Student: How does an antibody grip a site that mixes exposed hydrophobic side chains, charges of both signs and a glycine-tipped tail?

Tutor: It has to match nonpolar surface while giving any polar groups it buries a partner. That is the problem posed by the bacterial molybdopterin synthase sulfur carrier subunit. All structures and outcomes here are computed predictions about the interface, not measurements.

Student: The target sequence is: MATIRIPSTMRTLTRNQADVVIPGATVREVLANLDASYPGIGSKLLDERGAVRRYVNVFLNEDDIRALSELDTPVQDSDRLTLIPAMAGG

The starting antibody Fv, numbered sequentially along each chain, is: VH: QVQLQQSGPRLVRPSQTLSLTCAISGDSISKTTVVWSWIRQSPSRGLEWLGRTFYRSPWLNDYAVSVKSRITVNPDTSRNQFTLQLNSVTPEDTALYYCARIKFSLENDDYYTFYWGQGTLVTVSS VL: QSALTQPASVSGSPGQSITISCTGTSSEIGDLDYVSWYQQHPDKAPKVLLYEVSNRPSGVSSRFSGSKSGNTASLTISGLQAEDQADYHCSSLDSNGLQVFGGGTKLTVL

In silico complex, binder last:
Amino acid sequence: MATIRIPSTMRTLTRNQADVVIPGATVREVLANLDASYPGIGSKLLDERGAVRRYVNVFLNEDDIRALSELDTPVQDSDRLTLIPAMAGG
Amino acid sequence: QVQLQQSGPRLVRPSQTLSLTCAISGDSISKTTVVWSWIRQSPSRGLEWLGRTFYRSPWLNDYAVSVKSRITVNPDTSRNQFTLQLNSVTPEDTALYYCARIKFSLENDDYYTFYWGQGTLVTVSS
Amino acid sequence: QSALTQPASVSGSPGQSITISCTGTSSEIGDLDYVSWYQQHPDKAPKVLLYEVSNRPSGVSSRFSGSKSGNTASLTISGLQAEDQADYHCSSLDSNGLQVFGGGTKLTVL
Repeated sequence: MATIRIPSTMRTLTRNQADVVIPGATVREVLANLDASYPGIGSKLLDERGAVRRYVNVFLNEDDIRALSELDTPVQDSDRLTLIPAMAGG
Repeated sequence: QVQLQQSGPRLVRPSQTLSLTCAISGDSISKTTVVWSWIRQSPSRGLEWLGRTFYRSPWLNDYAVSVKSRITVNPDTSRNQFTLQLNSVTPEDTALYYCARIKFSLENDDYYTFYWGQGTLVTVSS
Repeated sequence: QSALTQPASVSGSPGQSITISCTGTSSEIGDLDYVSWYQQHPDKAPKVLLYEVSNRPSGVSSRFSGSKSGNTASLTISGLQAEDQADYHCSSLDSNGLQVFGGGTKLTVL
């Protein structure tokens, strides 16, 4: 179970919850389970190929998963995922 | 506090390379939660985002399609600055050029912090 | 043509509310959930007022609010004040996640 911080633009999809607890052993699994629990959020995070959209950053604790193993990055019960839209050129 | 200080020539001849520097004080250019951008403004086209550089191990870049073939944005970690190079300029590249810093927080909802440099008016003419 | 369309100018009197629109006009514009608004006074750099449609950075007055409906985002300024006279720019992301700007709106306070 990991805690996921949901960006404000996506919170209507998570019943106005800023933080949700989702199971999964990898970032890929956590995001898939997030979409299963809150339908519609997956399409805002992943493209058709299953890659993270360029306008979304995914941080595991304080590290961008691009500096780790991307979607295959292992996730532990104490971990926190933060979803950050890449607005204004970032 | 963070400050962005721009420098570079104010007049560039057609076909030459426009080069501008944005020096950062009060923060490190290498933070993974910060994005470094160049934007320009002209009366005919308004604001145009040109490109960005950001560190995600490695350094990454994105460039606007309109300038992609001519632009390079480079970090310089040793001088804590980043640069814009725009090759083969024409008078259409005459504009007020801004550098910008966008920082986001991993801990708080509401905090993209936005800083813009003071702007550098660059004229491209013979 | 700009991928984001704004009115060239709007005007209002002190104390009134005004709204500035920003409409996506191209299939290249992504989700308007990423719309930002910038205020620019003469001879100054733009200052961000809102990001992600309606989020205000620290230090921005609650008189500035944002919304979207369909392919149009809106900036509303309530309790209009003389210092609100400025240029206002909207920005969004294209389908590749790259920033694009609207053409800008000059607000005159009468």

Is binding to the target diminished in the heavy-chain Asp109 to Val variant?

Tutor: No; it is predicted to be enhanced, and this becomes the running best. The CDR-H3 aspartate forms salt bridges with target Arg5 and Arg11, whereas valine rests against target Arg5, Pro7 and Ile84. Nearby, heavy-chain Leu106 gains a backbone hydrogen bond to target Arg5, and heavy-chain Asp110 engages target Pro7 and Ser8. Nonpolar packing and a better-seated loop seem to outweigh the lost charge pairing.

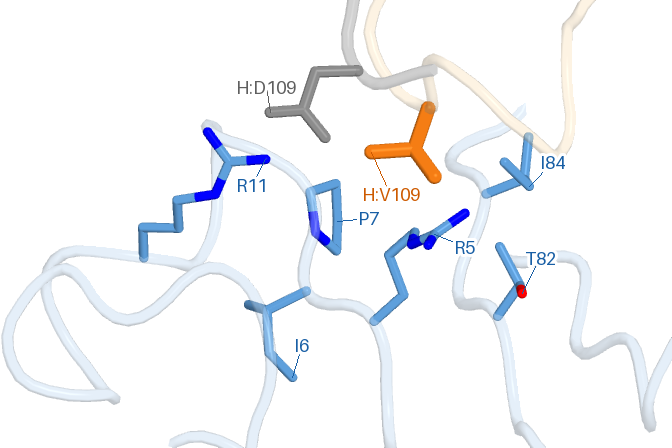
Heavy-chain Asp109 to Val near target Arg5, Pro7, Arg11 and Ile84, with the old side chain gray, the new one orange and target residues blue. These views use one predicted model apiece and draw its polar contacts as dashes; the description keeps to bonds found in a majority of the models.

Student: Could light-chain Ser36 to Arg, with light-chain Glu52 to Asp, weaken the interaction?

Tutor: Unlikely; it is predicted to stay similar, and neither is kept. In CDR-L1, serine only grazes target Ala88, while arginine hydrogen-bonds to the backbone of target Gly90. In CDR-L2, the shorter aspartate retains target Thr9 but loses Met87. Gains and losses may cancel.

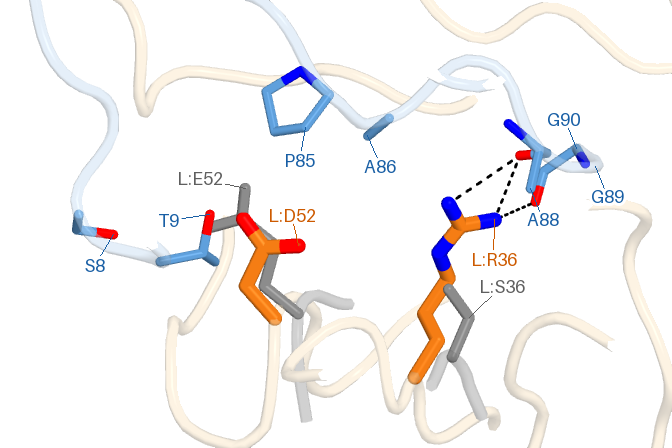
Light-chain Ser36 to Arg and Glu52 to Asp, with target Thr9, Ala88 and Gly90.

Student: How does the variant with heavy-chain Phe54 to Tyr and Tyr112 to Arg fare against the running best?

Tutor: It fares better in the predictions, and both substitutions carry forward. In CDR-H2, phenylalanine hardly reaches target Arg66; tyrosine, with its added hydroxyl, hydrogen-bonds to it and also lies against target Met87. In CDR-H3, arginine preserves the hydrogen bond to the backbone of target Pro85 but gives up packing on Met87. Neither substitution can be credited alone.

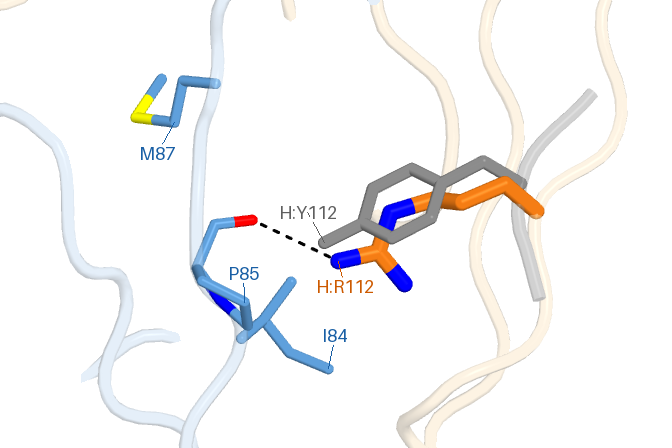
Heavy-chain Tyr112 to Arg, with target Ile84, Pro85 and Met87.

Student: Do heavy-chain Ile102 to Val and Phe104 to Tyr give better affinity than the running best has?

Tutor: No, far poorer predicted affinity. Both sit in CDR-H3. Valine touches target Gly90 where isoleucine touches Gly89, and tyrosine keeps target Ile84 but loses Phe59. Light-chain contacts with target Gly89 also disappear. A hydroxyl may suit this hydrophobic patch poorly, though the smaller valine could also contribute.

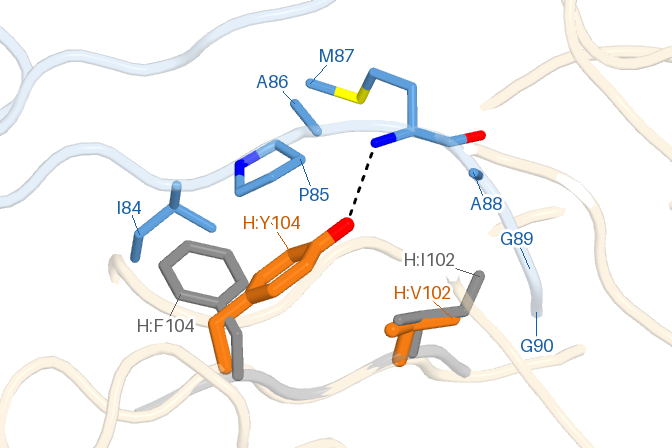
Heavy-chain Ile102 to Val and Phe104 to Tyr, with target Ile84 through Gly90.

Student: Is binding diminished with heavy-chain Arg52 to Tyr and Leu106 to Trp?

Tutor: Yes, predicted binding is greatly diminished. In the running best, the CDR-H2 arginine lies against target Met87 and hydrogen-bonds to its backbone, while the CDR-H3 leucine nestles among target Phe59, Glu62, Thr82 and Ile84. The variant cannot be placed reliably, so its contacts are unknown; crowding by the bulky rings is only a possibility.

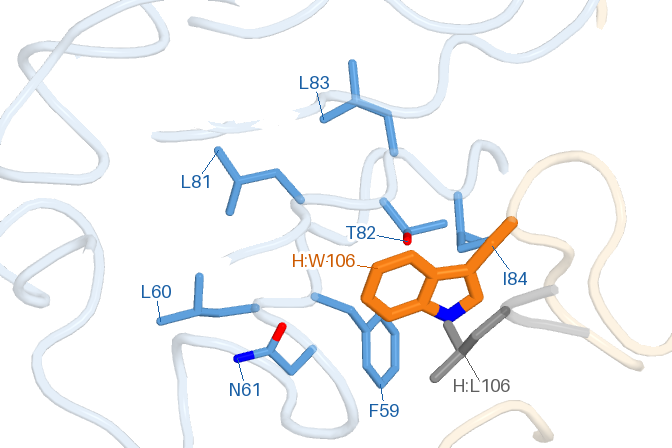
Heavy-chain Leu106 to Trp, laid onto the earlier design's pose beside target Phe59, Thr82 and Ile84.

Student: Could heavy-chain Tyr54 to Phe and Leu106 to Asp weaken the interaction?

Tutor: Yes, they are expected to weaken it greatly, and again no trustworthy bound arrangement emerges. Phenylalanine lacks the hydroxyl for bonding to target Arg66, and aspartate would put a negative charge beside target Phe59, Ile84 and the acidic Glu62. Since earlier designs accommodate that phenylalanine, aspartate is the likelier cause, though it is not isolated.

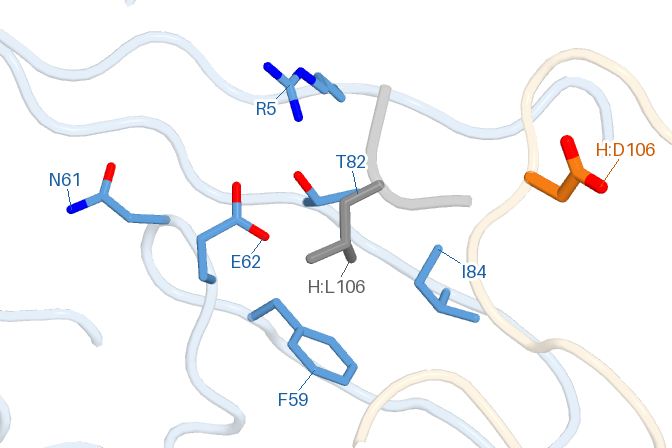
Heavy-chain Leu106 to Asp, laid onto the earlier design's pose beside target Phe59, Glu62 and Ile84.

Student: How does heavy-chain Arg112 to Lys with light-chain Gly97 to Asn fare?

Tutor: It is predicted to fare worse than the running best. Lysine touches target Met87 but lacks arginine's hydrogen bond to the backbone of target Pro85. In CDR-L3, glycine only brushes target Tyr55, while asparagine packs against it and bonds to the backbone of target Arg54. These gains apparently fail to offset the losses, which include light-chain Tyr38's bond to target Gly89.

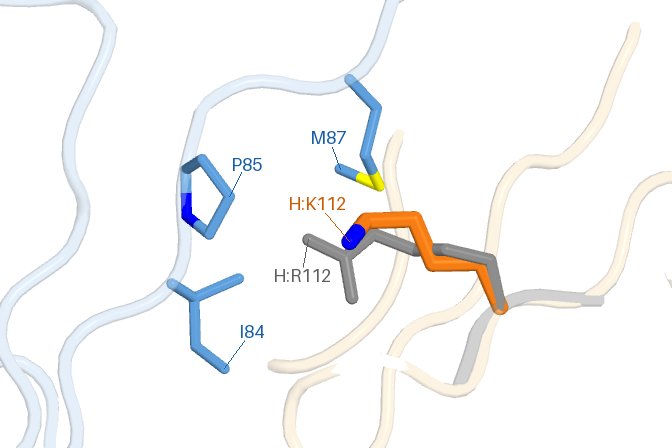
Heavy-chain Arg112 to Lys, with target Ile84, Pro85 and Met87.

Student: Do heavy-chain Arg52 to Ser and Glu107 to Asn give better affinity?

Tutor: No, computed affinity is far poorer. Asparagine removes a CDR-H3 negative charge near target Glu62 and forms a backbone hydrogen bond to target Arg5, as heavy-chain Leu106 loses its own. Serine gives up arginine's hold on target Met87 and finds no lasting partner. That loss may outweigh any relief of repulsion, but the effects cannot be separated.

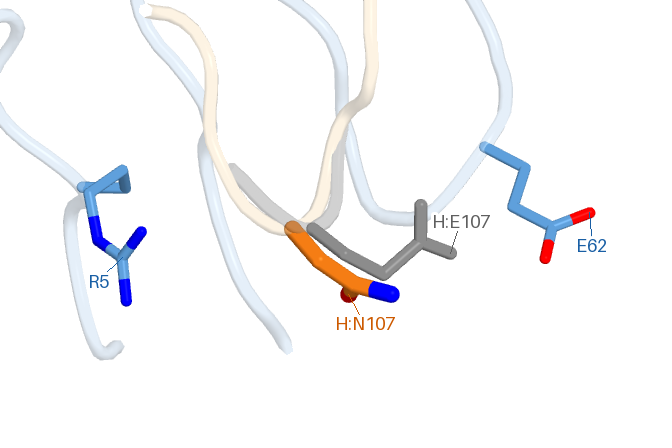
Heavy-chain Glu107 to Asn, with target Arg5 and Glu62.

Student: Is binding diminished in the heavy-chain Arg56 to Met variant?

Tutor: Yes, sharply diminished in the prediction. This CDR-H2 arginine packs against target Phe59 and forms a salt bridge with target Asp64. Methionine still touches Asp64 but loses both the bridge and the Phe59 contact. Those interactions seem worth more than the cost of a positive charge near target Arg66.

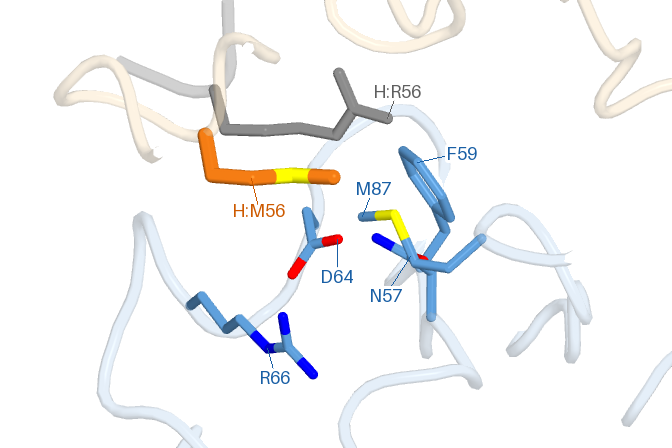
Heavy-chain Arg56 to Met, with target Phe59, Asp64 and Arg66.

Student: Could heavy-chain Ser57 to Asn and Phe104 to Leu weaken the interaction?

Tutor: Yes, a large weakening is predicted. In CDR-H2, asparagine meets target Ala67 more fully than serine does. Leucine keeps target Ile84 but loses Phe59, and heavy-chain Tyr54 loses its bond to target Arg66. Both replacements of heavy-chain Phe104 thus forfeit the same aromatic contact, suggesting it matters, though neither comes alone.

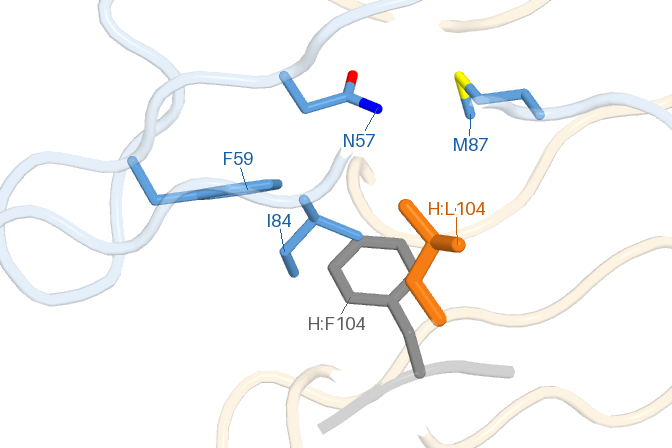
Heavy-chain Phe104 to Leu, with target Phe59, Ile84 and Met87.

Student: How does heavy-chain Pro58 to Val compare with the running best?

Tutor: It fares about equally in the predictions and is not adopted. Neither side chain at this CDR-H2 position makes steady contact with the target, which may explain the tolerance. Light-chain Tyr38 loses its bond to target Gly89 at no evident cost.

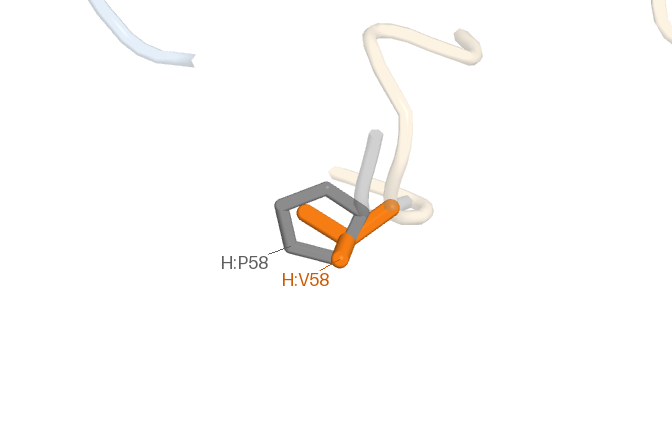
Heavy-chain Pro58 to Val, with no target residue close enough to be drawn.

Student: Does heavy-chain Leu106 to Ile give better affinity?

Tutor: No, poorer predicted affinity. Isoleucine retains the backbone bond to target Arg5 and the packing against target Phe59, Glu62 and Thr82, but loses Ile84. Heavy-chain Tyr54's bond to target Arg66 also goes. Branching closer to the backbone probably fits this surface less well, despite the identical size.

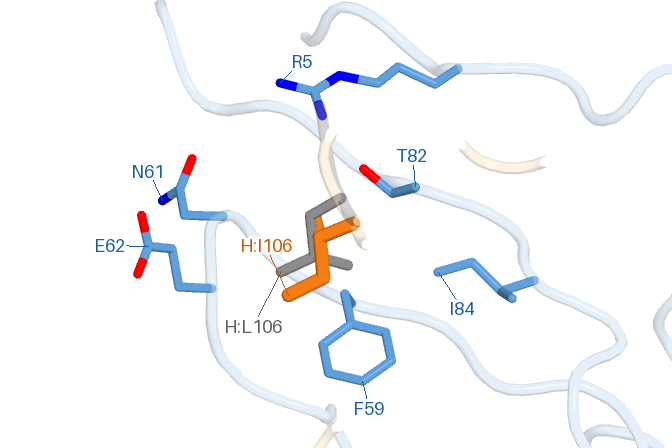
Heavy-chain Leu106 to Ile, with target Phe59, Glu62, Thr82 and Ile84.

Student: Is binding diminished with heavy-chain Arg56 to Lys?

Tutor: Yes, modelled binding is greatly diminished. Lysine keeps the salt bridge with target Asp64, hydrogen-bonds to target Asn57 and touches target Arg66. Like methionine, however, it loses target Phe59. Charge alone appears insufficient; arginine's reach and flat guanidinium group may let it pair and pack at once.

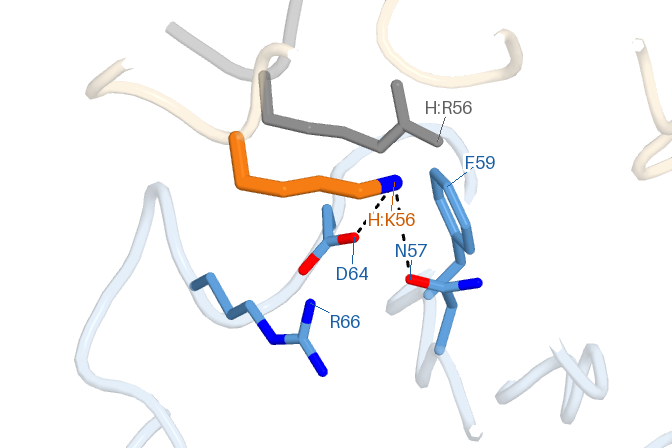
Heavy-chain Arg56 to Lys, with target Asn57, Phe59, Asp64 and Arg66.

Student: Could heavy-chain Arg56 to Tyr and Leu106 to Gln weaken the interaction?

Tutor: Yes, they are predicted to weaken it severely. The variant's placement is too uncertain to assign contacts. Tyrosine cannot supply arginine's salt bridge to target Asp64, and glutamine brings a polar amide where leucine meets target Phe59 and Ile84. Either could be responsible.

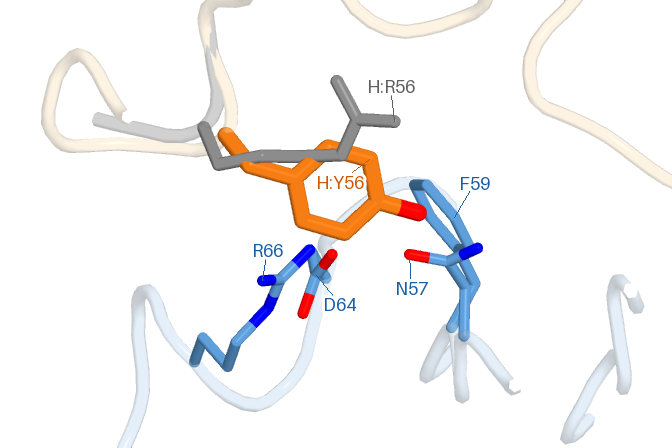
Heavy-chain Arg56 to Tyr, laid onto the earlier design's pose beside target Phe59, Asp64 and Arg66.

Student: How does heavy-chain Pro58 to Val with light-chain Leu32 to His fare?

Tutor: It is predicted to fare better, and both are kept. In CDR-L1, leucine has no stable partner, whereas histidine sets its ring against target Tyr55. Valine still makes no steady contact and is neutral alone, so histidine probably supplies the gain. The pose also shifts: heavy-chain Arg52 now bonds to the backbone of target Ala86, while heavy-chain Val109 leaves target Ile84. The ring contact may therefore be only part of the explanation.

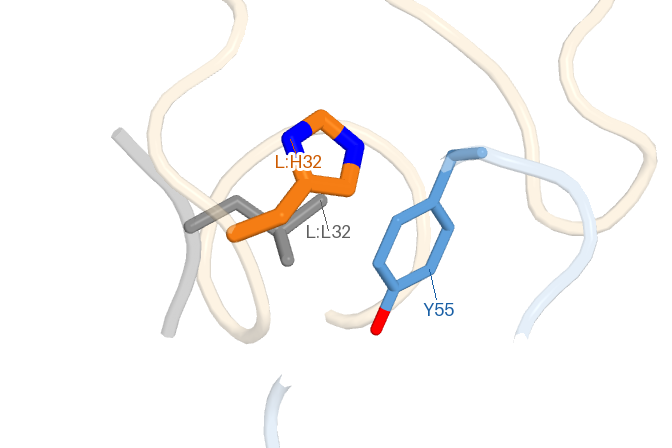
Light-chain Leu32 to His, with target Tyr55.

Student: Which design is best overall?

Tutor: That variant, which has a confidently modelled interface and is predicted to be far better than the start. It carries heavy-chain Phe54 to Tyr, Pro58 to Val, Asp109 to Val and Tyr112 to Arg, plus light-chain Leu32 to His.

Its sequence is: VH: QVQLQQSGPRLVRPSQTLSLTCAISGDSISKTTVVWSWIRQSPSRGLEWLGRTYYRSVWLNDYAVSVKSRITVNPDTSRNQFTLQLNSVTPEDTALYYCARIKFSLENVDYRTFYWGQGTLVTVSS VL: QSALTQPASVSGSPGQSITISCTGTSSEIGDHDYVSWYQQHPDKAPKVLLYEVSNRPSGVSSRFSGSKSGNTASLTISGLQAEDQADYHCSSLDSNGLQVFGGGTKLTVL

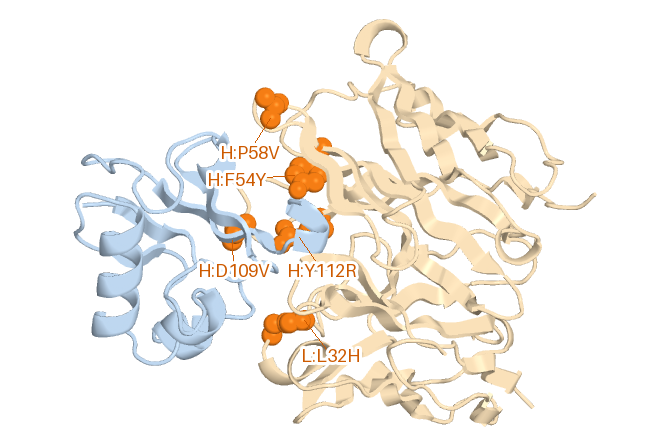
The whole final complex, with the target pale blue, the binder pale orange and side chains that differ from the start as orange spheres.

Student: What does this target want from a binder?

Tutor: The predictions favor closely fitted hydrophobic side chains over target Phe59, Thr82, Ile84 and Pro7, supplied by heavy-chain Phe104, Leu106 and Val109. Beside them, they favor heavy-chain Arg56, which both pairs with target Asp64 and packs against Phe59, and on the light chain, His32 against target Tyr55. Paired substitutions give less direct support for heavy-chain Tyr54 bonding to target Arg66, and for the long heavy-chain Arg52 and Arg112 along the target's tail.

They argue against replacing heavy-chain Arg56, even with lysine, or reshaping heavy-chain Leu106, even to isoleucine. Variants with bulk, charge or polarity at that leucine, or replacements of heavy-chain Phe104 or Arg52, all fare far worse, though each carries a second substitution. Above all, the predictions favor preserving the packing around target Phe59 before adding contacts elsewhere.